# Mutating a nanobody against an excisionase-family DNA-binding protein

The target is an excisionase-family DNA binding domain-containing protein from Bacilli: MVELYSVEELANELNVTSRTIRNYLRDGKLKGSKIGGQWRFTKENLHEFVGRDQLIDTKNGLAYRFLEEEKISNTALTILDFSLQSISNLEFLVESVTSYYNDVYEGEKRVFQYHLLAPHTARFTLSGPPAYVLGLSKVICQLVDRIE

The starting binder is a nanobody, numbered sequentially along its chain: QVQLQESGGGLVQAGGSLRLSCAASGRTSRIYNMGWFRQAPGKEREFVATISMSDGSTYYTDSVKGRFTISRDNAKNTVYLQMNSLKPDDTAVYYCAALLIPVTDPADDELYPYWGQGTQVTVSS

Computed backbone of the complex, before any changes:
Amino acid sequence: MVELYSVEELANELNVTSRTIRNYLRDGKLKGSKIGGQWRFTKENLHEFVGRDQLIDTKNGLAYRFLEEEKISNTALTILDFSLQSISNLEFLVESVTSYYNDVYEGEKRVFQYHLLAPHTARFTLSGPPAYVLGLSKVICQLVDRIE
Amino acid sequence: QVQLQESGGGLVQAGGSLRLSCAASGRTSRIYNMGWFRQAPGKEREFVATISMSDGSTYYTDSVKGRFTISRDNAKNTVYLQMNSLKPDDTAVYYCAALLIPVTDPADDELYPYWGQGTQVTVSS
Repeated sequence: MVELYSVEELANELNVTSRTIRNYLRDGKLKGSKIGGQWRFTKENLHEFVGRDQLIDTKNGLAYRFLEEEKISNTALTILDFSLQSISNLEFLVESVTSYYNDVYEGEKRVFQYHLLAPHTARFTLSGPPAYVLGLSKVICQLVDRIE
Repeated sequence: QVQLQESGGGLVQAGGSLRLSCAASGRTSRIYNMGWFRQAPGKEREFVATISMSDGSTYYTDSVKGRFTISRDNAKNTVYLQMNSLKPDDTAVYYCAALLIPVTDPADDELYPYWGQGTQVTVSS
């Protein structure tokens, strides 16, 4: 059976509030249908929304919280964008960096995220102790230089 | 994770030889290179040699070329540093290190996430 998302379910999937989903509908960024007076969304509606390079606060969410939160220890944030020649090289980069992160670092005070901006372009977002942020950034740059 | 255990250090007269060993354990299939670094008292840690665990290619710092040979035994997840024609300037703690990804500068110690405890090499005149 084909699943349809409600506003609340889509908000949970995208990690935003239901009010944000309704704003996207009003602004024309998100498509859906009313069935029985209630908004419903298909997987295709979700994919089209995500594929517009319009992600709900994910581009700015971590940076905004970094600037707003009180710091009780030394911390850093970096955002690194890489455009590679091929999708397979990008997949190799993302998998290799993710495996490295999982193998080398432990604990709760490190943030590692990536976001595909395009099929051949990835954004890495790193936050935590400065030694972590600088060290992993150096590793990523070295790997990119090696595979390109 | 990866654990590294060095052995083979000791005291030797100038002109002599030593062979260092480094055995890797844990998630060894992820190791791309294994290498040796050394640190003399009061000096910064410096690169000595590295070897690829995939194709066996080697790279040496200039001061040890022709005297030191790095080699591997992939079945034992072990690398060796054969040190010949030793000089007092070779006196240092020698550290084994493991690199998990391909890089352009395998001499850069900041790129190595795993390190052994070190083994002392002392070359008397």

Every structure and binding outcome here is computed, not measured.

## CDR3 beside target Lys138 and Tyr100

Round 1. Binder Glu110, in CDR3, forms a salt bridge with target Lys138. True or false: Glu110Asp weakens predicted binding?

Prediction: False; it barely shifts, and the starting design remains the current lead. Aspartate keeps the salt bridge and packs against Lys138, whose flexible side chain probably accommodates the shorter acid.

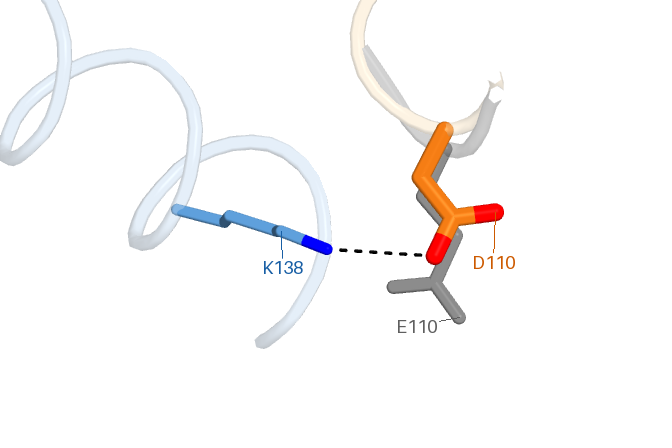
Glu110Asp beside target Lys138, with the old side chain gray, the new one orange and target residues blue. Each close-up shows one of several predicted models, with close polar atoms joined by dashes; a bond that most other predictions lack is treated as absent in the text.

Round 2. Binder Leu111 rests against target Lys138, Val139 and Gln142, and binder Pro113 against target Tyr100 and Val104. Does Leu111Ala/Pro113Val do anything to binding at all?

Prediction: Yes, it weakens it greatly, and the pair is dropped. No reliable binding arrangement emerges. Lost leucine packing or lost proline rigidity could be responsible.

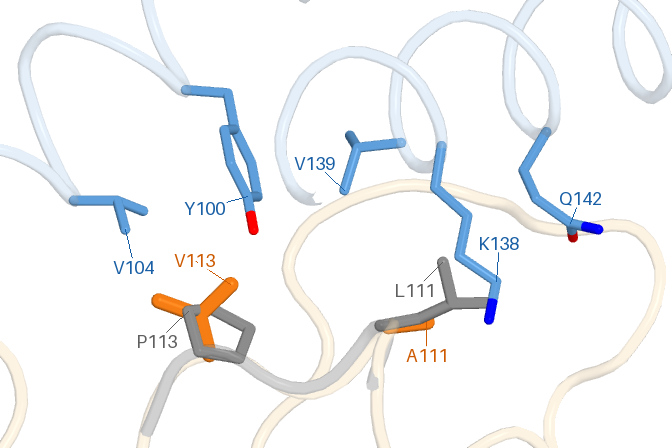
Leu111Ala/Pro113Val laid onto the earlier pose, with target Tyr100, Val104, Lys138, Val139 and Gln142.

## CDR1 and the loop around target Gln142

Round 3 tries Asn33Asp/Thr104Gln. Binder Asn33, in CDR1, has no steady target contact. Binder Thr104, in CDR3, hydrogen-bonds to target Gln142, partly through backbone, and packs against Asp145 and Arg146. Would you keep this variant or drop it?

Prediction: Keep it; binding improves, making this the current lead. Asp33 also lacks steady contact, while Gln104 retains only the backbone hydrogen bond and the Asp145 packing. The contacts do not explain the gain, and neither mutation can claim it alone.

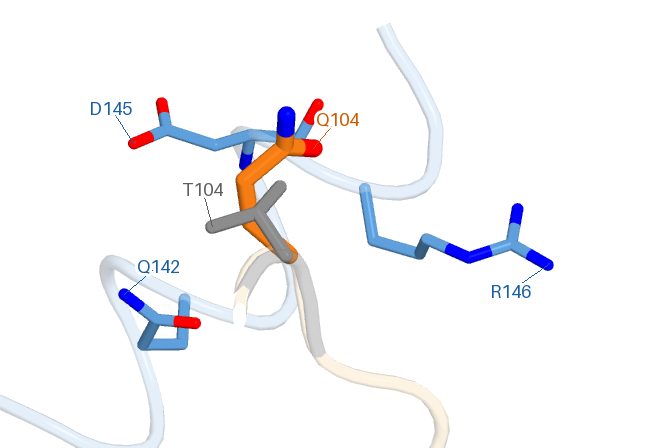
Thr104Gln with target Gln142, Asp145 and Arg146.

Round 4. Binder Pro113 sits against target Tyr100 and Val104. True or false: Pro113Trp weakens predicted binding?

Prediction: True, by a wide margin, so proline stays. The model cannot place the binder with confidence. Tryptophan may be too bulky here, and it removes proline's restraint on the backbone.

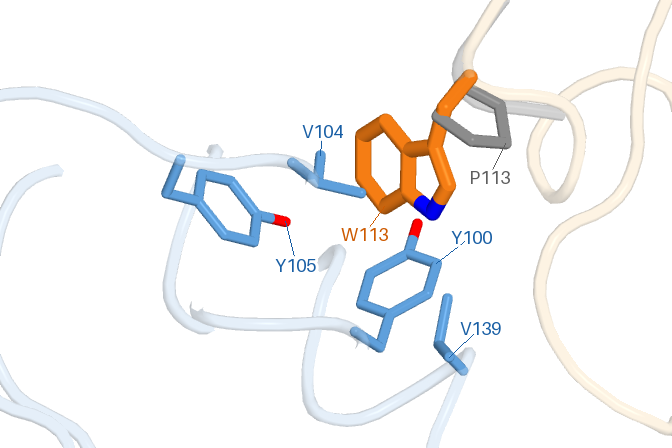
Pro113Trp laid onto the earlier pose, with target Tyr100, Val104, Tyr105 and Val139.

Round 5. Binder Asp105, in CDR3, makes a backbone hydrogen bond with target Gln142. Does Asp105Asn do anything to binding?

Prediction: Yes, it weakens it, and aspartate stays. The hydrogen bond survives, so the contacts offer no explanation. The negative charge may help shape the loop or complement nearby positive charge.

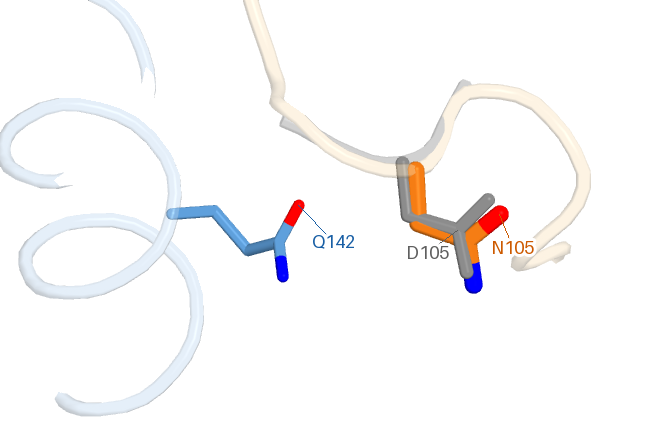
Asp105Asn beside target Gln142.

## Leu111 and the nonpolar side chains of CDR3

Round 6 tries Glu110Asp/Leu111Ala. Binder Glu110 pairs with target Lys138, while Leu111 packs against Lys138, Val139 and Gln142. Would you keep the variant or drop it?

Prediction: Drop it; binding suffers badly, and no dependable pose is found. Glu110Asp alone was neutral in the starting design, so suspicion falls on Leu111Ala, whose methyl group probably cannot fill leucine's space.

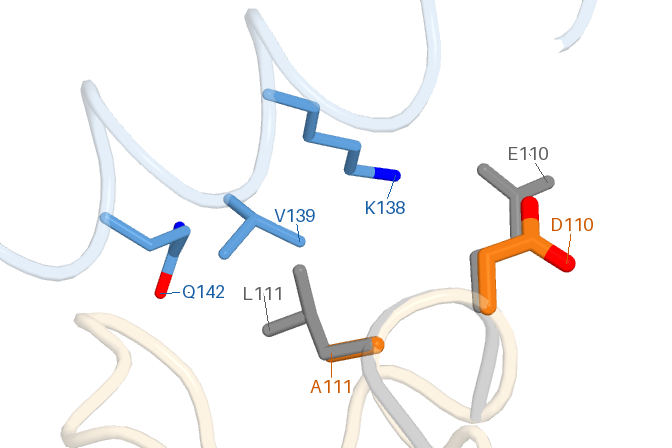
Glu110Asp/Leu111Ala laid onto the earlier pose, with target Lys138, Val139 and Gln142.

Round 7. Leu111Phe puts an aromatic ring where the binder's leucine meets target Lys138, Val139 and Gln142. True or false: this weakens predicted binding?

Prediction: True, and severely; leucine stays. The binder adopts a different pose, with Phe111 against target Glu13. A flat, rigid ring seems a poor substitute for a branched side chain at the original site.

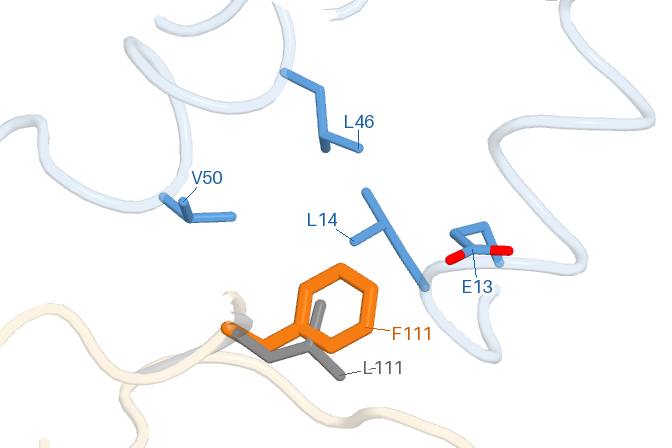
Leu111Phe with the old binder laid onto the new pose, near target Glu13, Leu14, Leu46 and Val50.

Round 8. Binder Asp33 has no steady target contact, and binder Leu100, in CDR3, packs against target Tyr100. Does Asp33Asn/Leu100Arg do anything to binding?

Prediction: Yes, it weakens it sharply, and both mutations are discarded. The pose changes, and neither new residue holds a steady contact. Replacing nonpolar packing with a charge is the likelier cause, though undoing Asn33Asp may contribute.

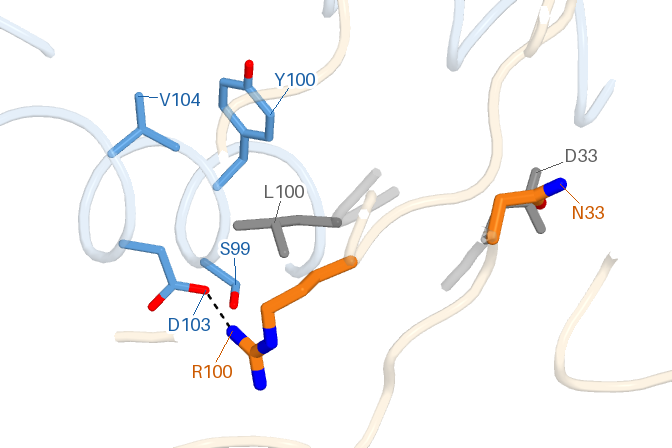
Asp33Asn/Leu100Arg, with target Ser99, Tyr100, Asp103 and Val104.

Round 9. In the current lead, binder Pro102 of CDR3 lies against target Phe92 and Leu143. Would you keep Pro102Trp or drop it?

Prediction: Drop it; binding falls steeply. The complex has no trustworthy pose. Although this patch is hydrophobic, it probably suits a compact ring that also holds the loop's shape.

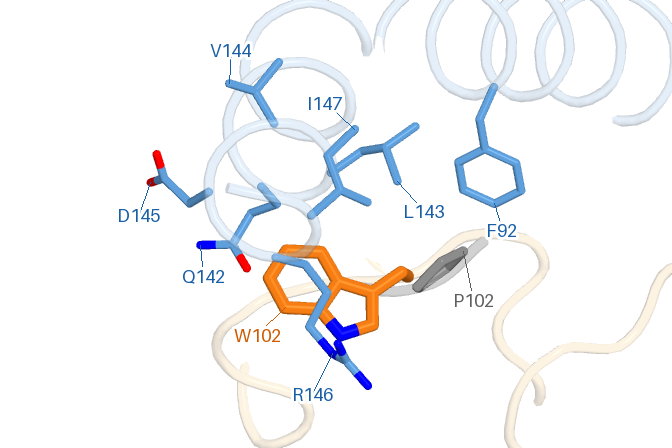
Pro102Trp laid onto the earlier pose, with target residues including Phe92, Leu143 and Arg146.

Round 10. Pro113Tyr replaces the binder proline that touches target Tyr100 and Val104. True or false: predicted binding weakens?

Prediction: True, it becomes far weaker, and proline stays. As with tryptophan, the binder's placement is uncertain. An aromatic neighbor on the target apparently does not mean there is room for another large ring.

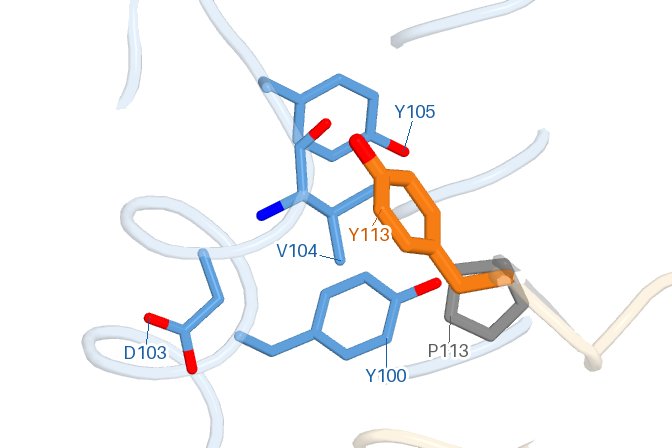
Pro113Tyr laid onto the earlier pose, with target Tyr100, Asp103, Val104 and Tyr105.

Round 11. Binder Leu111 still nestles against target Lys138, Val139 and Gln142. Does Leu111Trp do anything to binding?

Prediction: Yes, it weakens it drastically and is set aside. No convincing pose appears. Together with the alanine and phenylalanine variants, this suggests that size and shape matter here beyond hydrophobicity.

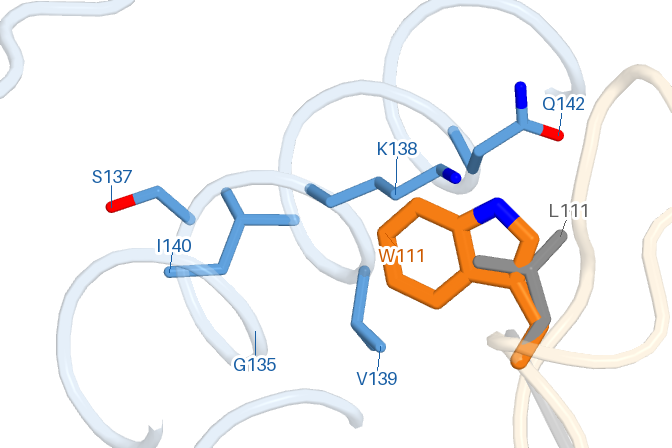
Leu111Trp laid onto the earlier pose, with target residues including Lys138, Val139 and Gln142.

## The CDR1 arginines and CDR3 along the target's helices

Round 12. Binder Arg30, in CDR1, hydrogen-bonds to target Ser99, and both packs against and forms a salt bridge with target Asp103. Would you keep Arg30Ser or drop it?

Prediction: Drop it; binding suffers heavily, with no reliable pose. Serine is short and uncharged, and this version of the binder seems to depend on arginine's contacts.

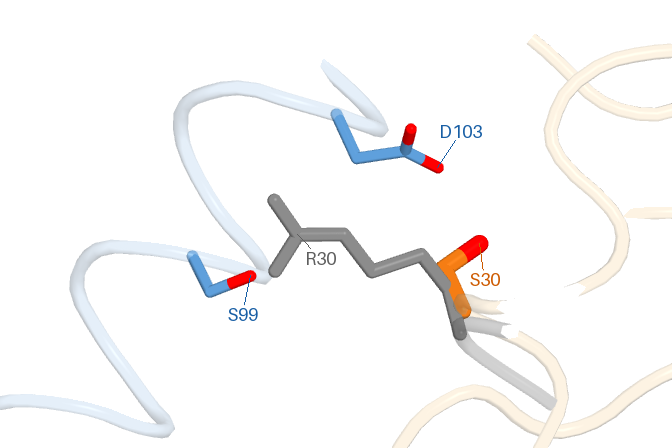
Arg30Ser with target Ser99 and Asp103.

Round 13. Binder Gln104 makes a backbone hydrogen bond with target Gln142 and packs against Asp145. True or false: Gln104Ala weakens predicted binding?

Prediction: False, it strengthens it, and the variant becomes the current lead. Alanine keeps those contacts and adds a hydrogen bond between its own backbone and that of Gln142. The small side chain may let the main chains settle closer together.

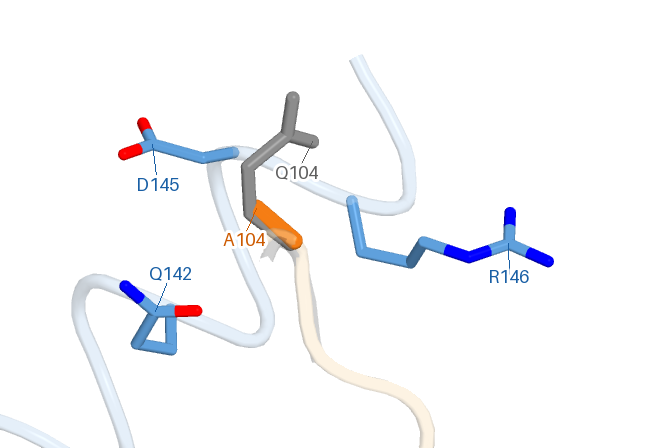
Gln104Ala with target Gln142, Asp145 and Arg146.

Round 14. Binder Ile101, in CDR3, currently packs against target Tyr100 and Val139. Does Ile101Val do anything to binding?

Prediction: Yes, it strengthens it, and valine joins the current lead. Val101 keeps Tyr100 and trades Val139 for Ser96 and Leu143. Still branched and nonpolar but one carbon smaller, it may sit more comfortably among these helical residues.

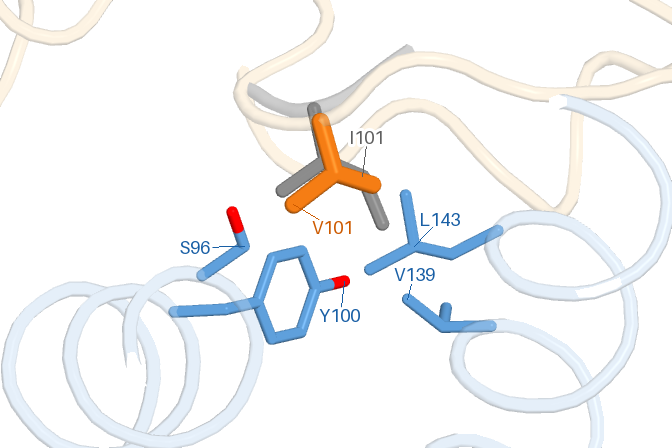
Ile101Val with target Ser96, Tyr100, Val139 and Leu143.

Round 15. With Ala104 and Val101 in place, binder Arg30 forms a salt bridge with target Asp103. Would you keep Arg30Ser on this background or drop it?

Prediction: Either way; binding hardly moves, so the current lead retains arginine. Ser30 only grazes Asp103, but binder Leu100 now packs against that residue and binder Tyr114 gains a hydrogen bond to it. These contacts and the altered CDR3 may cushion the loss that was so costly in round 12. A mutation's effect can depend on the rest of the design.

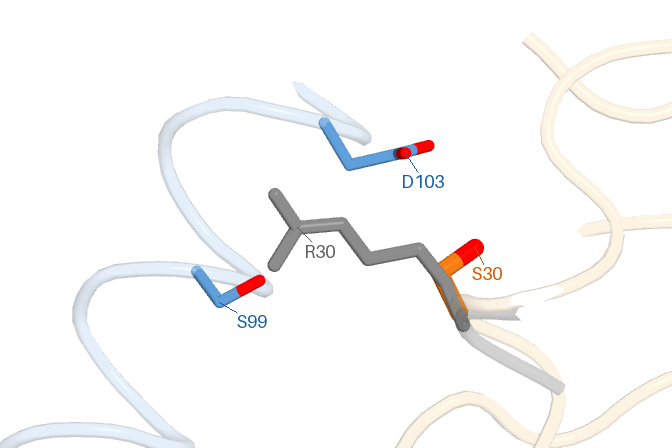
Arg30Ser beside target Ser99 and Asp103.

Round 16. Binder Arg27, in CDR1, forms a salt bridge with target Asp103, and Leu111 packs against target Lys138, Val139 and Gln142. True or false: Arg27Lys/Leu111Trp weakens predicted binding?

Prediction: True, it becomes much weaker, and the pair is dropped. In a different pose, Lys27 has no steady contact, while Trp111 hydrogen-bonds to target Glu13 and packs against Glu13, Leu14 and Leu46. Leu111Trp was already damaging alone, so this says little about lysine at 27.

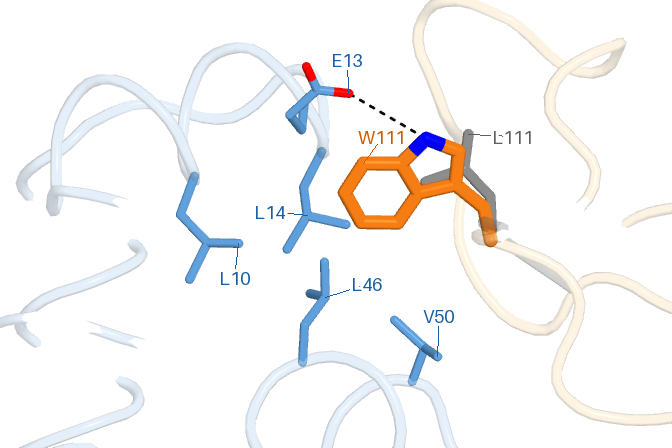
Leu111Trp with the old binder laid onto the new pose, near target Leu10, Glu13, Leu14, Leu46 and Val50.

## What this target wants from a binder

The best design comes from round 14 and carries Asn33Asp/Ile101Val/Thr104Ala. It has a confidently modelled interface and is predicted to bind far better than the start.

Its sequence is: QVQLQESGGGLVQAGGSLRLSCAASGRTSRIYDMGWFRQAPGKEREFVATISMSDGSTYYTDSVKGRFTISRDNAKNTVYLQMNSLKPDDTAVYYCAALLVPVADPADDELYPYWGQGTQVTVSS

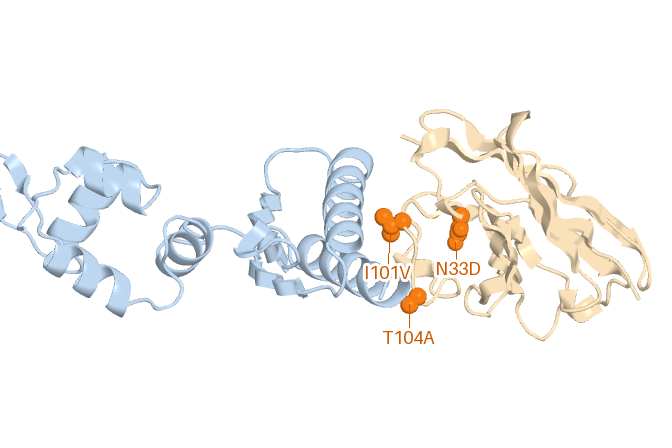
The whole final complex, with the target pale blue, the binder pale orange and side chains that differ from the start as orange spheres.

The predictions favor a CDR3 that lays compact, nonpolar side chains on the target's helices. Binder Leu100 and Val101 meet target Tyr100, Pro102 meets Phe92 and Leu143, Leu111 meets Lys138, Val139 and Gln142, and Pro113 meets Tyr100 and Val104. Around target Gln142 they favor backbone hydrogen bonding, with a small alanine at binder position 104 and aspartate rather than asparagine at 105.

Complementary charges complete the modelled interface. Binder Asp108 and Glu110 pair with target Lys138, and aspartate served about as well at 110 in the starting design. Binder Arg27 and Arg30 pair with target Asp103, though Arg30 appears dispensable once Val101 and Ala104 are present. Binder Asp33 is carried along without its own contribution being established.

Above all, the predictions argue against large aromatics at binder positions 102, 111 and 113. They also caution against alanine at 111, valine at 113 and arginine at 100, although each of those was tried only alongside another mutation.